The target is a MarR-type helix-turn-helix domain protein from Sphingomonadales. The site considered here is a mostly helical surface, with short loops, that mixes charged and nonpolar side chains.

Target sequence: MRLVKSQSDDVFLTQLDALTFRFEDVPRLLRRTIDTALDGNDLSRTQWRLLAYALREEGMTQTELARCLELERAGVGQAIDALERKQLLERTKAPGDRRVWRIVPTDKARQLVPELRETINEVYEQMFDGFLDTEVETLHGFLDRIMINLGD

The binder is a nanobody, numbered sequentially along its chain, and its starting sequence is: QVQLVESGGGPVEAGGSLRLSCAASGRRLHLYELAWFRQAPGKEREFLSVLSSFDGTTSIADSVKGRFTMSRDPAKITVYLQMNGLKPEDTAVYYCAAALFYSRNPDARKEFVTDWGQGTQVTVSS

Modelled complex:
Amino acid sequence: MRLVKSQSDDVFLTQLDALTFRFEDVPRLLRRTIDTALDGNDLSRTQWRLLAYALREEGMTQTELARCLELERAGVGQAIDALERKQLLERTKAPGDRRVWRIVPTDKARQLVPELRETINEVYEQMFDGFLDTEVETLHGFLDRIMINLGD
Amino acid sequence: QVQLVESGGGPVEAGGSLRLSCAASGRRLHLYELAWFRQAPGKEREFLSVLSSFDGTTSIADSVKGRFTMSRDPAKITVYLQMNGLKPEDTAVYYCAAALFYSRNPDARKEFVTDWGQGTQVTVSS
Repeated sequence: MRLVKSQSDDVFLTQLDALTFRFEDVPRLLRRTIDTALDGNDLSRTQWRLLAYALREEGMTQTELARCLELERAGVGQAIDALERKQLLERTKAPGDRRVWRIVPTDKARQLVPELRETINEVYEQMFDGFLDTEVETLHGFLDRIMINLGD
Repeated sequence: QVQLVESGGGPVEAGGSLRLSCAASGRRLHLYELAWFRQAPGKEREFLSVLSSFDGTTSIADSVKGRFTMSRDPAKITVYLQMNGLKPEDTAVYYCAAALFYSRNPDARKEFVTDWGQGTQVTVSS
């Protein structure tokens, strides 16, 4: 949600209010931009994030993936089901733990990685157009400090 | 395209140490993961280590775990490989690599490399 600043209301809304409202706007716009970019790959943002984690570390359980994605287990399950139907993920049983499914990417998923990486990198280039590399690093550092202050 | 220049190789006695450096340059360096590989005579290139820029975690090959350590400078334009307790079987050409994607699966990691350095020779005498 975006507030329309009024000149008569400047005392009521502060510069930090404006800044913190942008904290809500930027992630929303980024999610929308990524979803639009991924539409050509027939993937949602959640599906892409789950696939990225599965490619990064094979053999994670649904519970472990839910933790990484900060999603409810049911929502993760639906994304795994969708990716399995697309032949991008498989459920397998680990040796010695037959009651727990582990999520493994397929060869089809591995072949898709260069295209997905290019798609996402184009979004990042759009997002940071005109930024110096040092400015991006400074922003990352500021976000880290804020997270520490809020108890992360 | 990323250009990669390795340095710090050379002869060393068994049990010794070396520190390899890789200086990276090019467009969009922040979009790449930098990793170390090596290639012994007659063998395929073997993954050694990568430091994830996503969460700062290190993946390192079991064959060198506890002996080799990867690090990078704060600007992320130079990465290092500290090699301790060197053995004759560590003799190889050591390569810096730039990849589009970080994976913990060792077999997949070569697949995603887009740029390789020229390599630096490490020769460990017994």

All structures and binding effects described here come from prediction, not from laboratory experiments. Each candidate is built on the baseline, the best design so far, and compared with it. The first baseline is the starting design, which has no reliable modeled position on the target.

Should the binder carry T57I in CDR2 with F101A, E111S and F112L in CDR3, its predicted affinity will fall. The replacements remove aromatic rings and polar groups, but neither design docks convincingly, so contacts cannot explain the loss. The baseline stays.

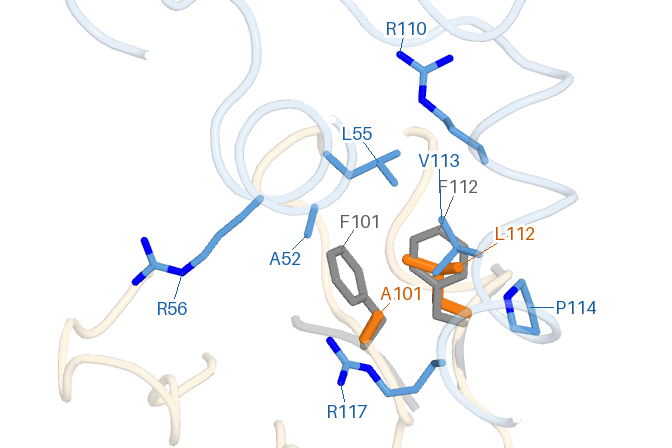
F101A and F112L near target Leu55, Arg56 and Val113, with old side chains gray, new ones orange and target residues blue. Throughout, dashed lines are the polar contacts of just the one model drawn; the discussion ignores those that don't recur across predictions.

The next candidate pairs L100E and N105Y in CDR3, and it appears to impair modeled binding. It introduces a charge and a bulky ring, again with no dependable pose to interpret. Neither is kept.

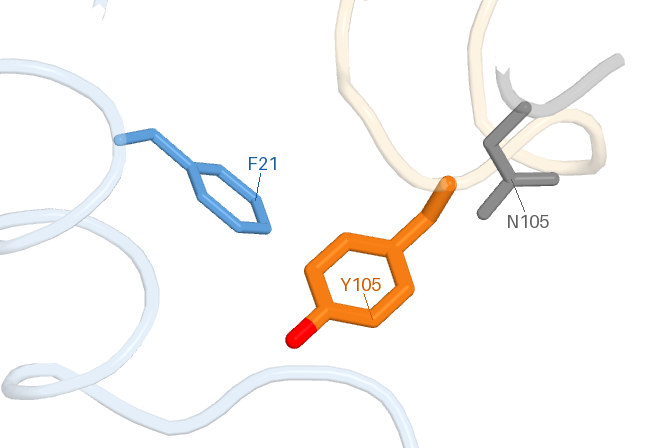
N105Y near target Phe21, with the old binder superimposed on the new pose.

Under L29F, in CDR1, predicted binding is improved. The binder now settles into a credible pose, where Phe29 only grazes target Asp133. So light a contact hardly explains the gain, and the ring may instead help shape the loop. L29F enters the baseline.

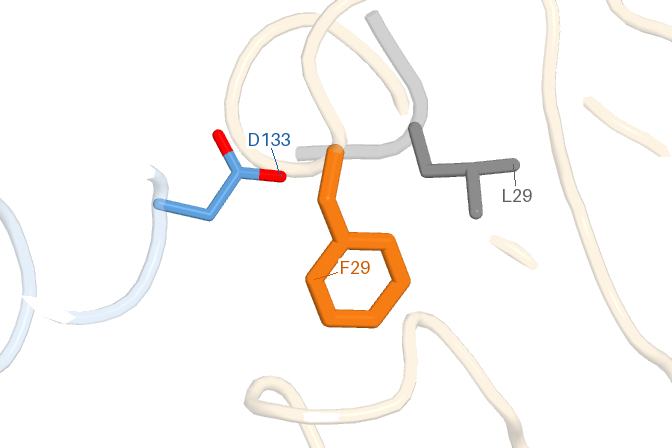
L29F beside target Asp133.

Should F112Y be made in CDR3, predicted recognition will continue essentially unaltered. Either ring rests against target Val113, suggesting room for the hydroxyl. Binder Arg104 gains contact with target Glu57, while binder Glu111 loses its salt bridge to target Arg110. Phe112 is retained.

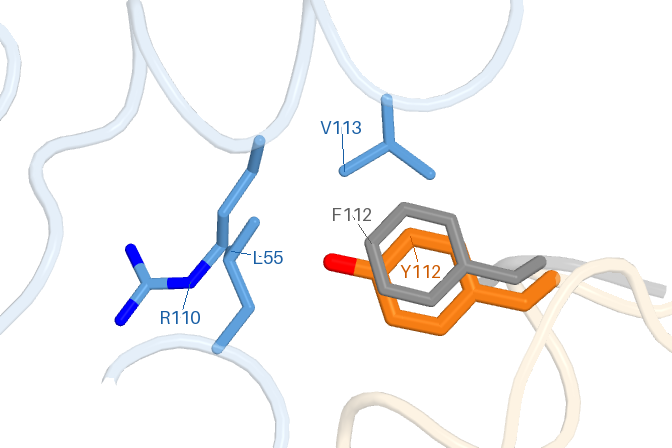
F112Y with target Leu55, Arg110 and Val113.

The Y102F replacement in CDR3 severely compromises predicted affinity. Binder Tyr102 lies against target Arg56, whereas the phenylalanine version has no reliable pose. Only a hydroxyl is removed, so that group probably matters, although no hydrogen bond is identified for it. Tyr102 stays.

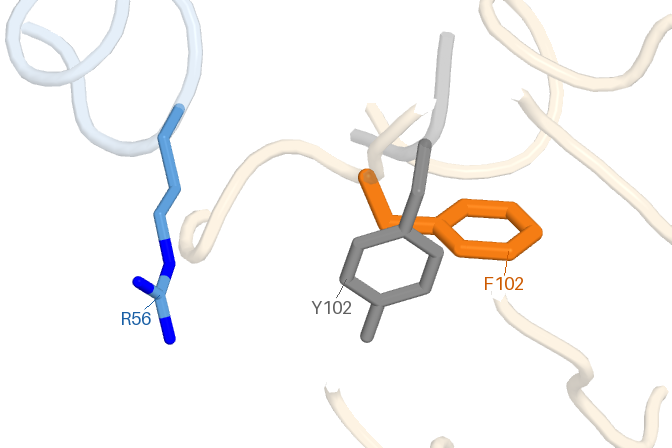
Y102F beside target Arg56.

Should the binder carry F101W, its predicted affinity will drop. Binder Phe101 nestles against target Ala52, Leu55 and Arg56, and with tryptophan the pose becomes uncertain. The larger ring may not fit this space, and it is not adopted.

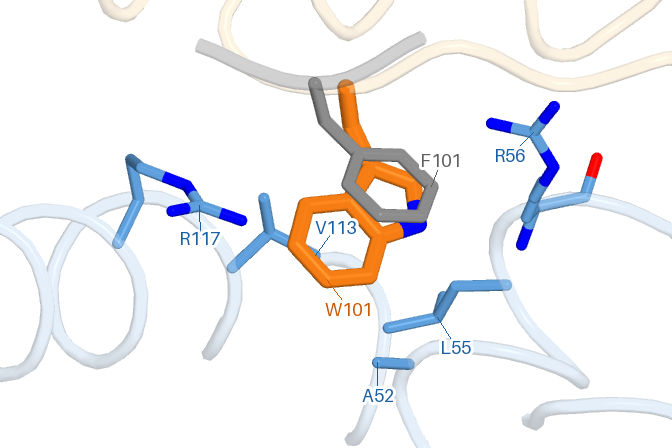
F101W among target Ala52, Leu55, Arg56, Val113 and Arg117.

Modeled together, D55Y in CDR2 and S103T in CDR3 appear to enhance binding. Binder position 55 trades a salt bridge with target Arg56 for packing against it, as aromatic rings often do with arginine. Binder Thr103 keeps the serine's hydrogen bond to the backbone of target Leu55. Elsewhere, binder Arg104 meets target Glu57, and the bridge from binder Glu111 to target Arg110 is lost. Both replacements join the baseline, their contributions unseparated.

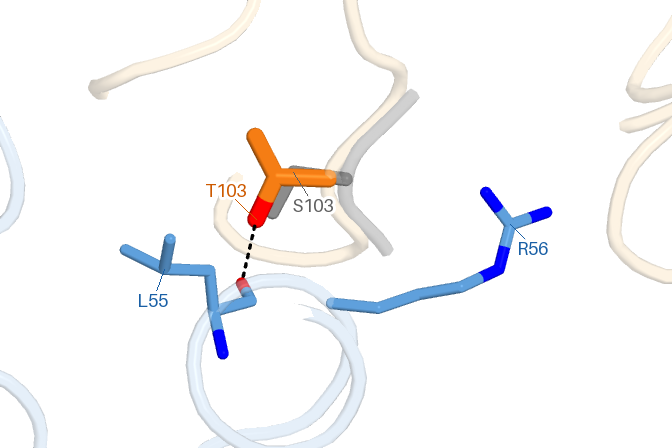
S103T with target Leu55 and Arg56.

With S52G in CDR2, predicted binding is improved. Binder Ser52 hydrogen-bonds to target Arg56, while glycine makes no lasting contact. Binder Arg104 leaves target Glu57, but binder Phe54 now lies against target Glu137 and His140. Glycine may let the loop reposition, gaining packing worth more than the lost bond. S52G is carried forward.

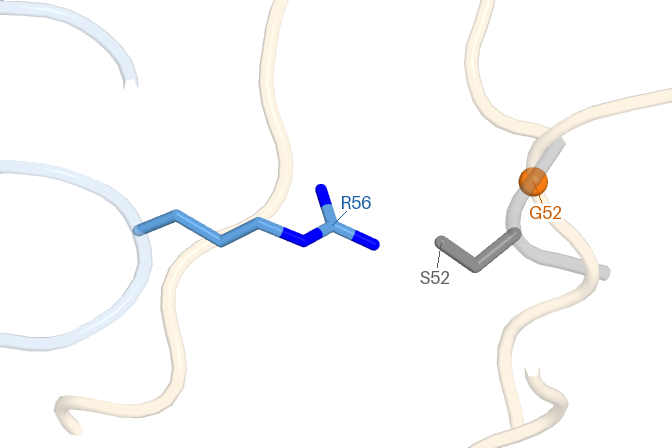
S52G near target Arg56.

Should N105R and E111D be made in CDR3, predicted recognition will deteriorate sharply. In the baseline, binder Asn105 hydrogen-bonds to and rests on target Glu58, while binder Glu111 merely brushes target Arg110. The candidate has no trustworthy pose. Arginine could be too long despite its complementary charge, but either replacement may be responsible. Both are dropped.

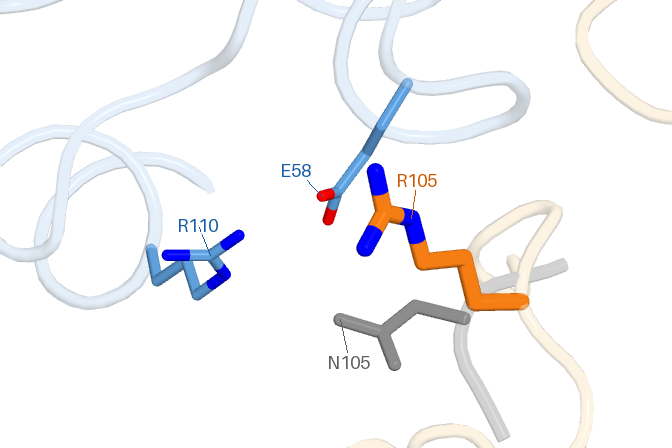
N105R with target Glu58 and Arg110, the variant superimposed on the earlier pose.

The CDR2 pair F54K and Y55L greatly compromises predicted affinity. Binder Phe54 covers target Glu137 and His140, and binder Tyr55 by now also leans on His140. With both rings gone, convincing docking is lost, perhaps because lysine and leucine together cannot supply the same packing. The baseline is unchanged.

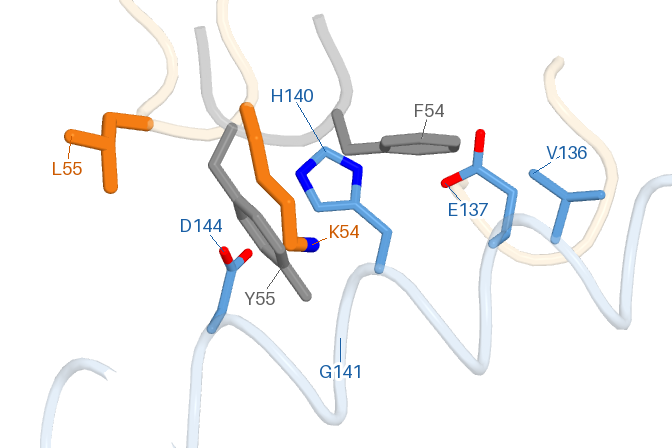
F54K and Y55L near target Glu137 and His140.

Should the current baseline carry Y102F, its predicted affinity will fall steeply. Binder Tyr102 still contacts target Arg56, and phenylalanine again leaves the pose unresolved. The same result in a second background strengthens the case for the hydroxyl, and tyrosine remains.

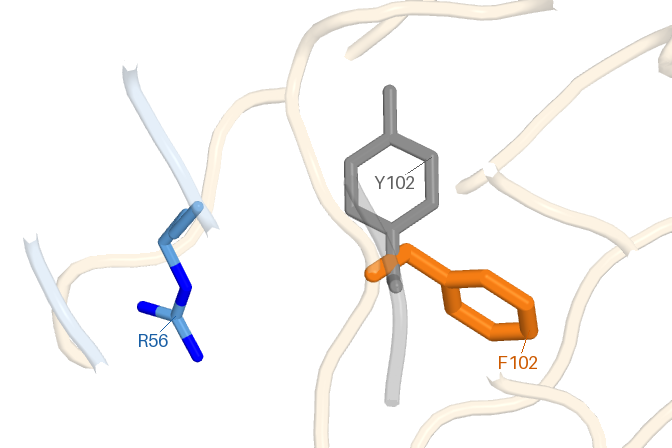
Y102F and target Arg56.

The next replacement is L31R in CDR1, and it appears to impair modeled binding severely. Binder Leu31 sits against target Asn121, Tyr124 and Glu125, while the arginine version cannot be placed reliably. Despite the neighboring glutamate, this spot seems to suit a compact nonpolar group better than a long charged one. Leu31 stays.

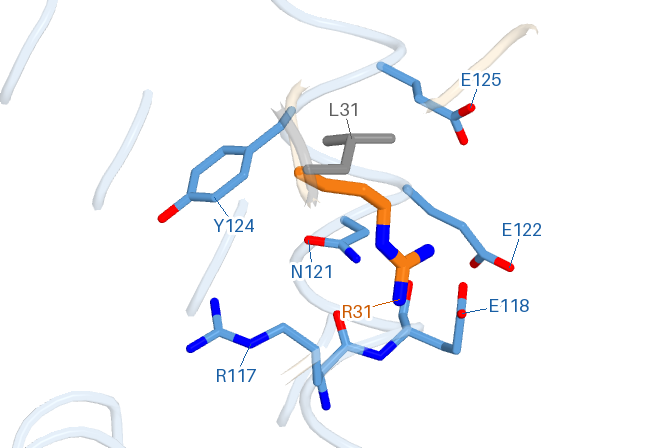
L31R near target Asn121, Tyr124 and Glu125, the variant superimposed on the earlier pose.

Under F54Y in CDR2 with T103Y in CDR3, predicted binding is greatly impaired. No dependable pose remains to preserve the packing of binder Phe54 on target Glu137 and His140, or the bond from binder Thr103 to the target Leu55 backbone. A large ring in place of threonine could crowd that backbone, though the pairing leaves the cause open. Neither is kept.

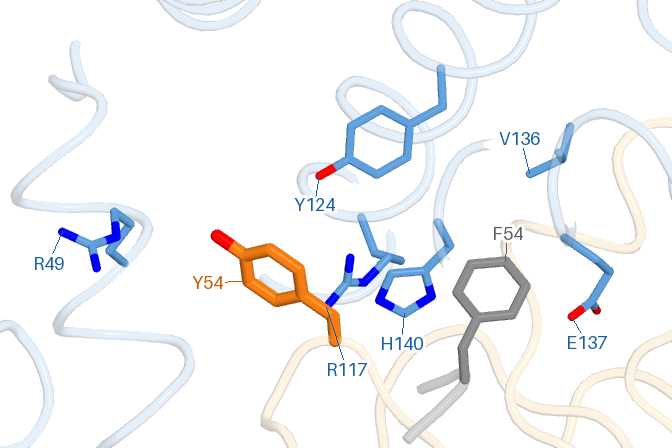
F54Y near target Glu137 and His140, the variant superimposed on the earlier pose.

Should R28A be made in CDR1, predicted recognition will deteriorate. Binder Arg28 hydrogen-bonds to the backbone of target Phe128 and Phe131 and forms a salt bridge with target Asp133. Alanine holds none of these. Binder Phe112 gains target Arg110, but binder Phe101 loses target Val113 and binder Asn105 loses target Glu58. Such distant changes suggest that Arg28 helps position the whole nanobody, and it is retained.

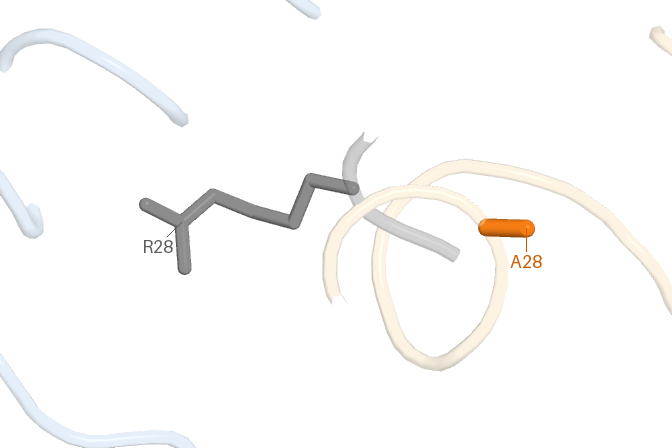
R28A, with the old binder superimposed on the new pose and no target residue near enough to draw.

The combination of H30F in CDR1 with F101M, R104S and A108Y in CDR3 boosts predicted affinity. Binder Phe30 keeps the histidine's packing on target Asp133 and Val136 but gives up its contact and hydrogen bond with Glu137. Flexible Met101 fits against target Leu55, Arg56 and Val113, without the phenylalanine's contact to Ala52.

Binder Ser104 keeps a backbone-to-backbone bond with target Arg56 and exchanges the salt bridge to Glu57 for packing there and a bond to the Glu58 backbone. Where alanine had no steady partner, binder Tyr108 hydrogen-bonds to target Asp107 and lies on Arg110. Binder Leu100 and Phe112 gain target Val113 and Arg110, respectively, while binder Ile77 leaves target Asp133. The broader CDR3 contact may explain the gain, but no replacement can be credited alone. All four enter the baseline.

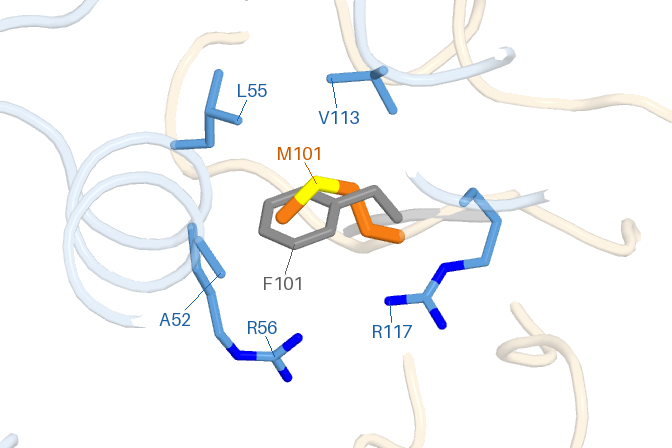
F101M among target Ala52, Leu55, Arg56, Val113 and Arg117.

Should the binder carry Y55D, S104R, Y108A and F112Y, its predicted affinity will fall. Binder Asp55 loses the tyrosine's light touch on target His140. Binder Arg104 regains the salt bridge to target Glu57 but loses the bond to the Glu58 backbone. Binder Ala108 no longer reaches target Asp107 or Arg110, and Tyr112 keeps only target Val113. Binder Glu33 and Met101 also part from target Arg56, and binder Phe54 from target Glu137, while binder Phe29 meets target Asp133. The restored charge pair apparently cannot offset these losses, so the baseline stays.

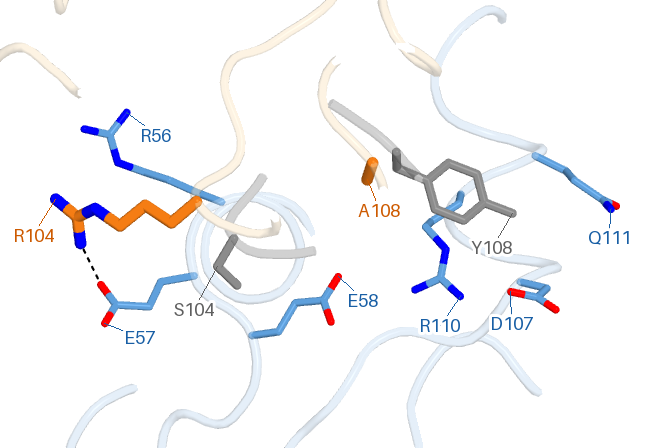
S104R and Y108A with target Glu57, Glu58, Asp107 and Arg110.

Modeled as a group, R28S, Y102T, T103K and F112Q appear to impair binding severely. The original side chains engage the target around Asp133, Arg56, Leu55, and Arg110 with Val113, respectively, and the candidate has no reliable pose. The result fits the earlier sensitivity of binder positions 28 and 102 without isolating either. None is adopted.

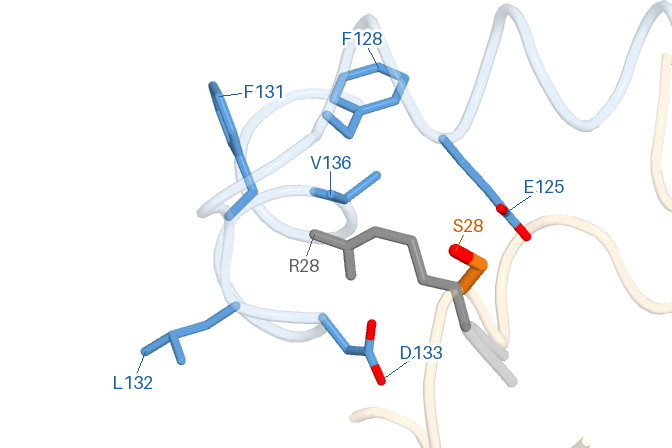
R28S near target Phe128, Phe131 and Asp133.

Under F54L, predicted binding is roughly preserved. Binder Phe54's packing on target Glu137 and His140 gives way to a hydrogen bond from the leucine's backbone to His140, and binder Phe30 shifts from target Asp133 to Phe128. A ring at position 54 therefore seems dispensable here, but leucine brings no clear gain and Phe54 stays.

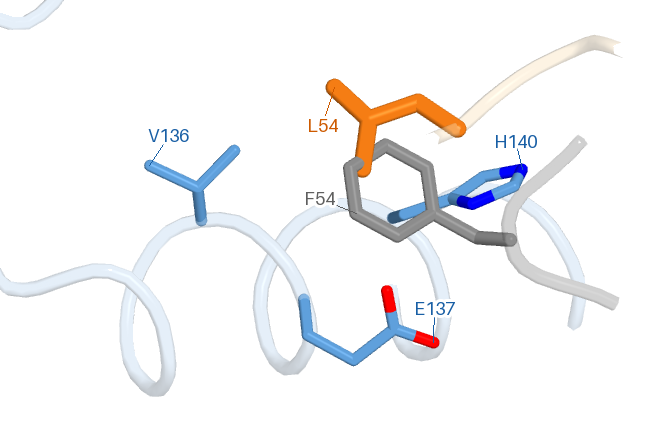
F54L near target Val136, Glu137 and His140, with the old binder superimposed on the new pose.

The best design carries L29F, H30F, S52G, D55Y, F101M, S103T, R104S and A108Y. It is predicted to bind far better than the start, with a confidently modeled interface.

Final sequence: QVQLVESGGGPVEAGGSLRLSCAASGRRFFLYELAWFRQAPGKEREFLSVLGSFYGTTSIADSVKGRFTMSRDPAKITVYLQMNGLKPEDTAVYYCAAALMYTSNPDYRKEFVTDWGQGTQVTVSS

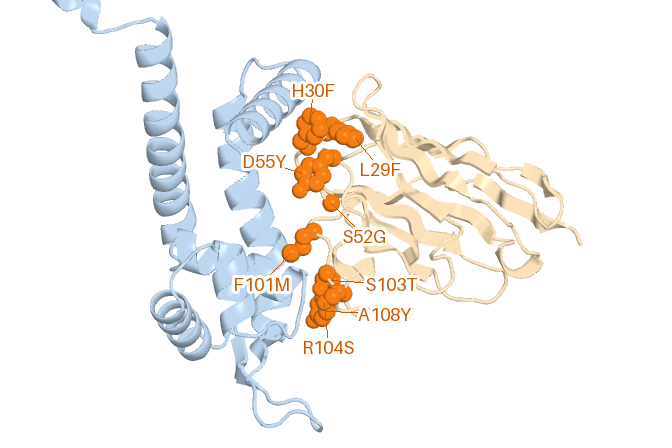
The final complex, with the target pale blue, the binder pale orange and side chains that differ from the start as orange spheres.

The predictions favor a binder whose CDR3 follows the target from Leu55 to Glu58. This uses tyrosine at binder position 102 against target Arg56, small polar residues at 103 and 104 to bond with the target backbone, and Asn105 for target Glu58. Binder Leu100, Met101 and Phe112 cover target Val113, while binder Tyr108 reaches target Asp107 and Arg110.

In CDR1, the models favor Arg28 for the target loop around Asp133, nonpolar Leu31 against target Tyr124, and phenylalanine at 29. In CDR2, they favor glycine at 52 and accept phenylalanine or leucine at 54, near target His140. Salt bridges complete the modeled interface: binder Arg27 with target Glu118 and Glu125, binder Glu33 with target Arg56, and framework Arg72 with target Glu137.

The predictions argue against removing the Tyr102 hydroxyl, cutting Arg28 back to alanine, placing arginine at 31 or enlarging 101 to tryptophan. On this surface, a close fit appears to count for more than simply placing opposite charges near one another.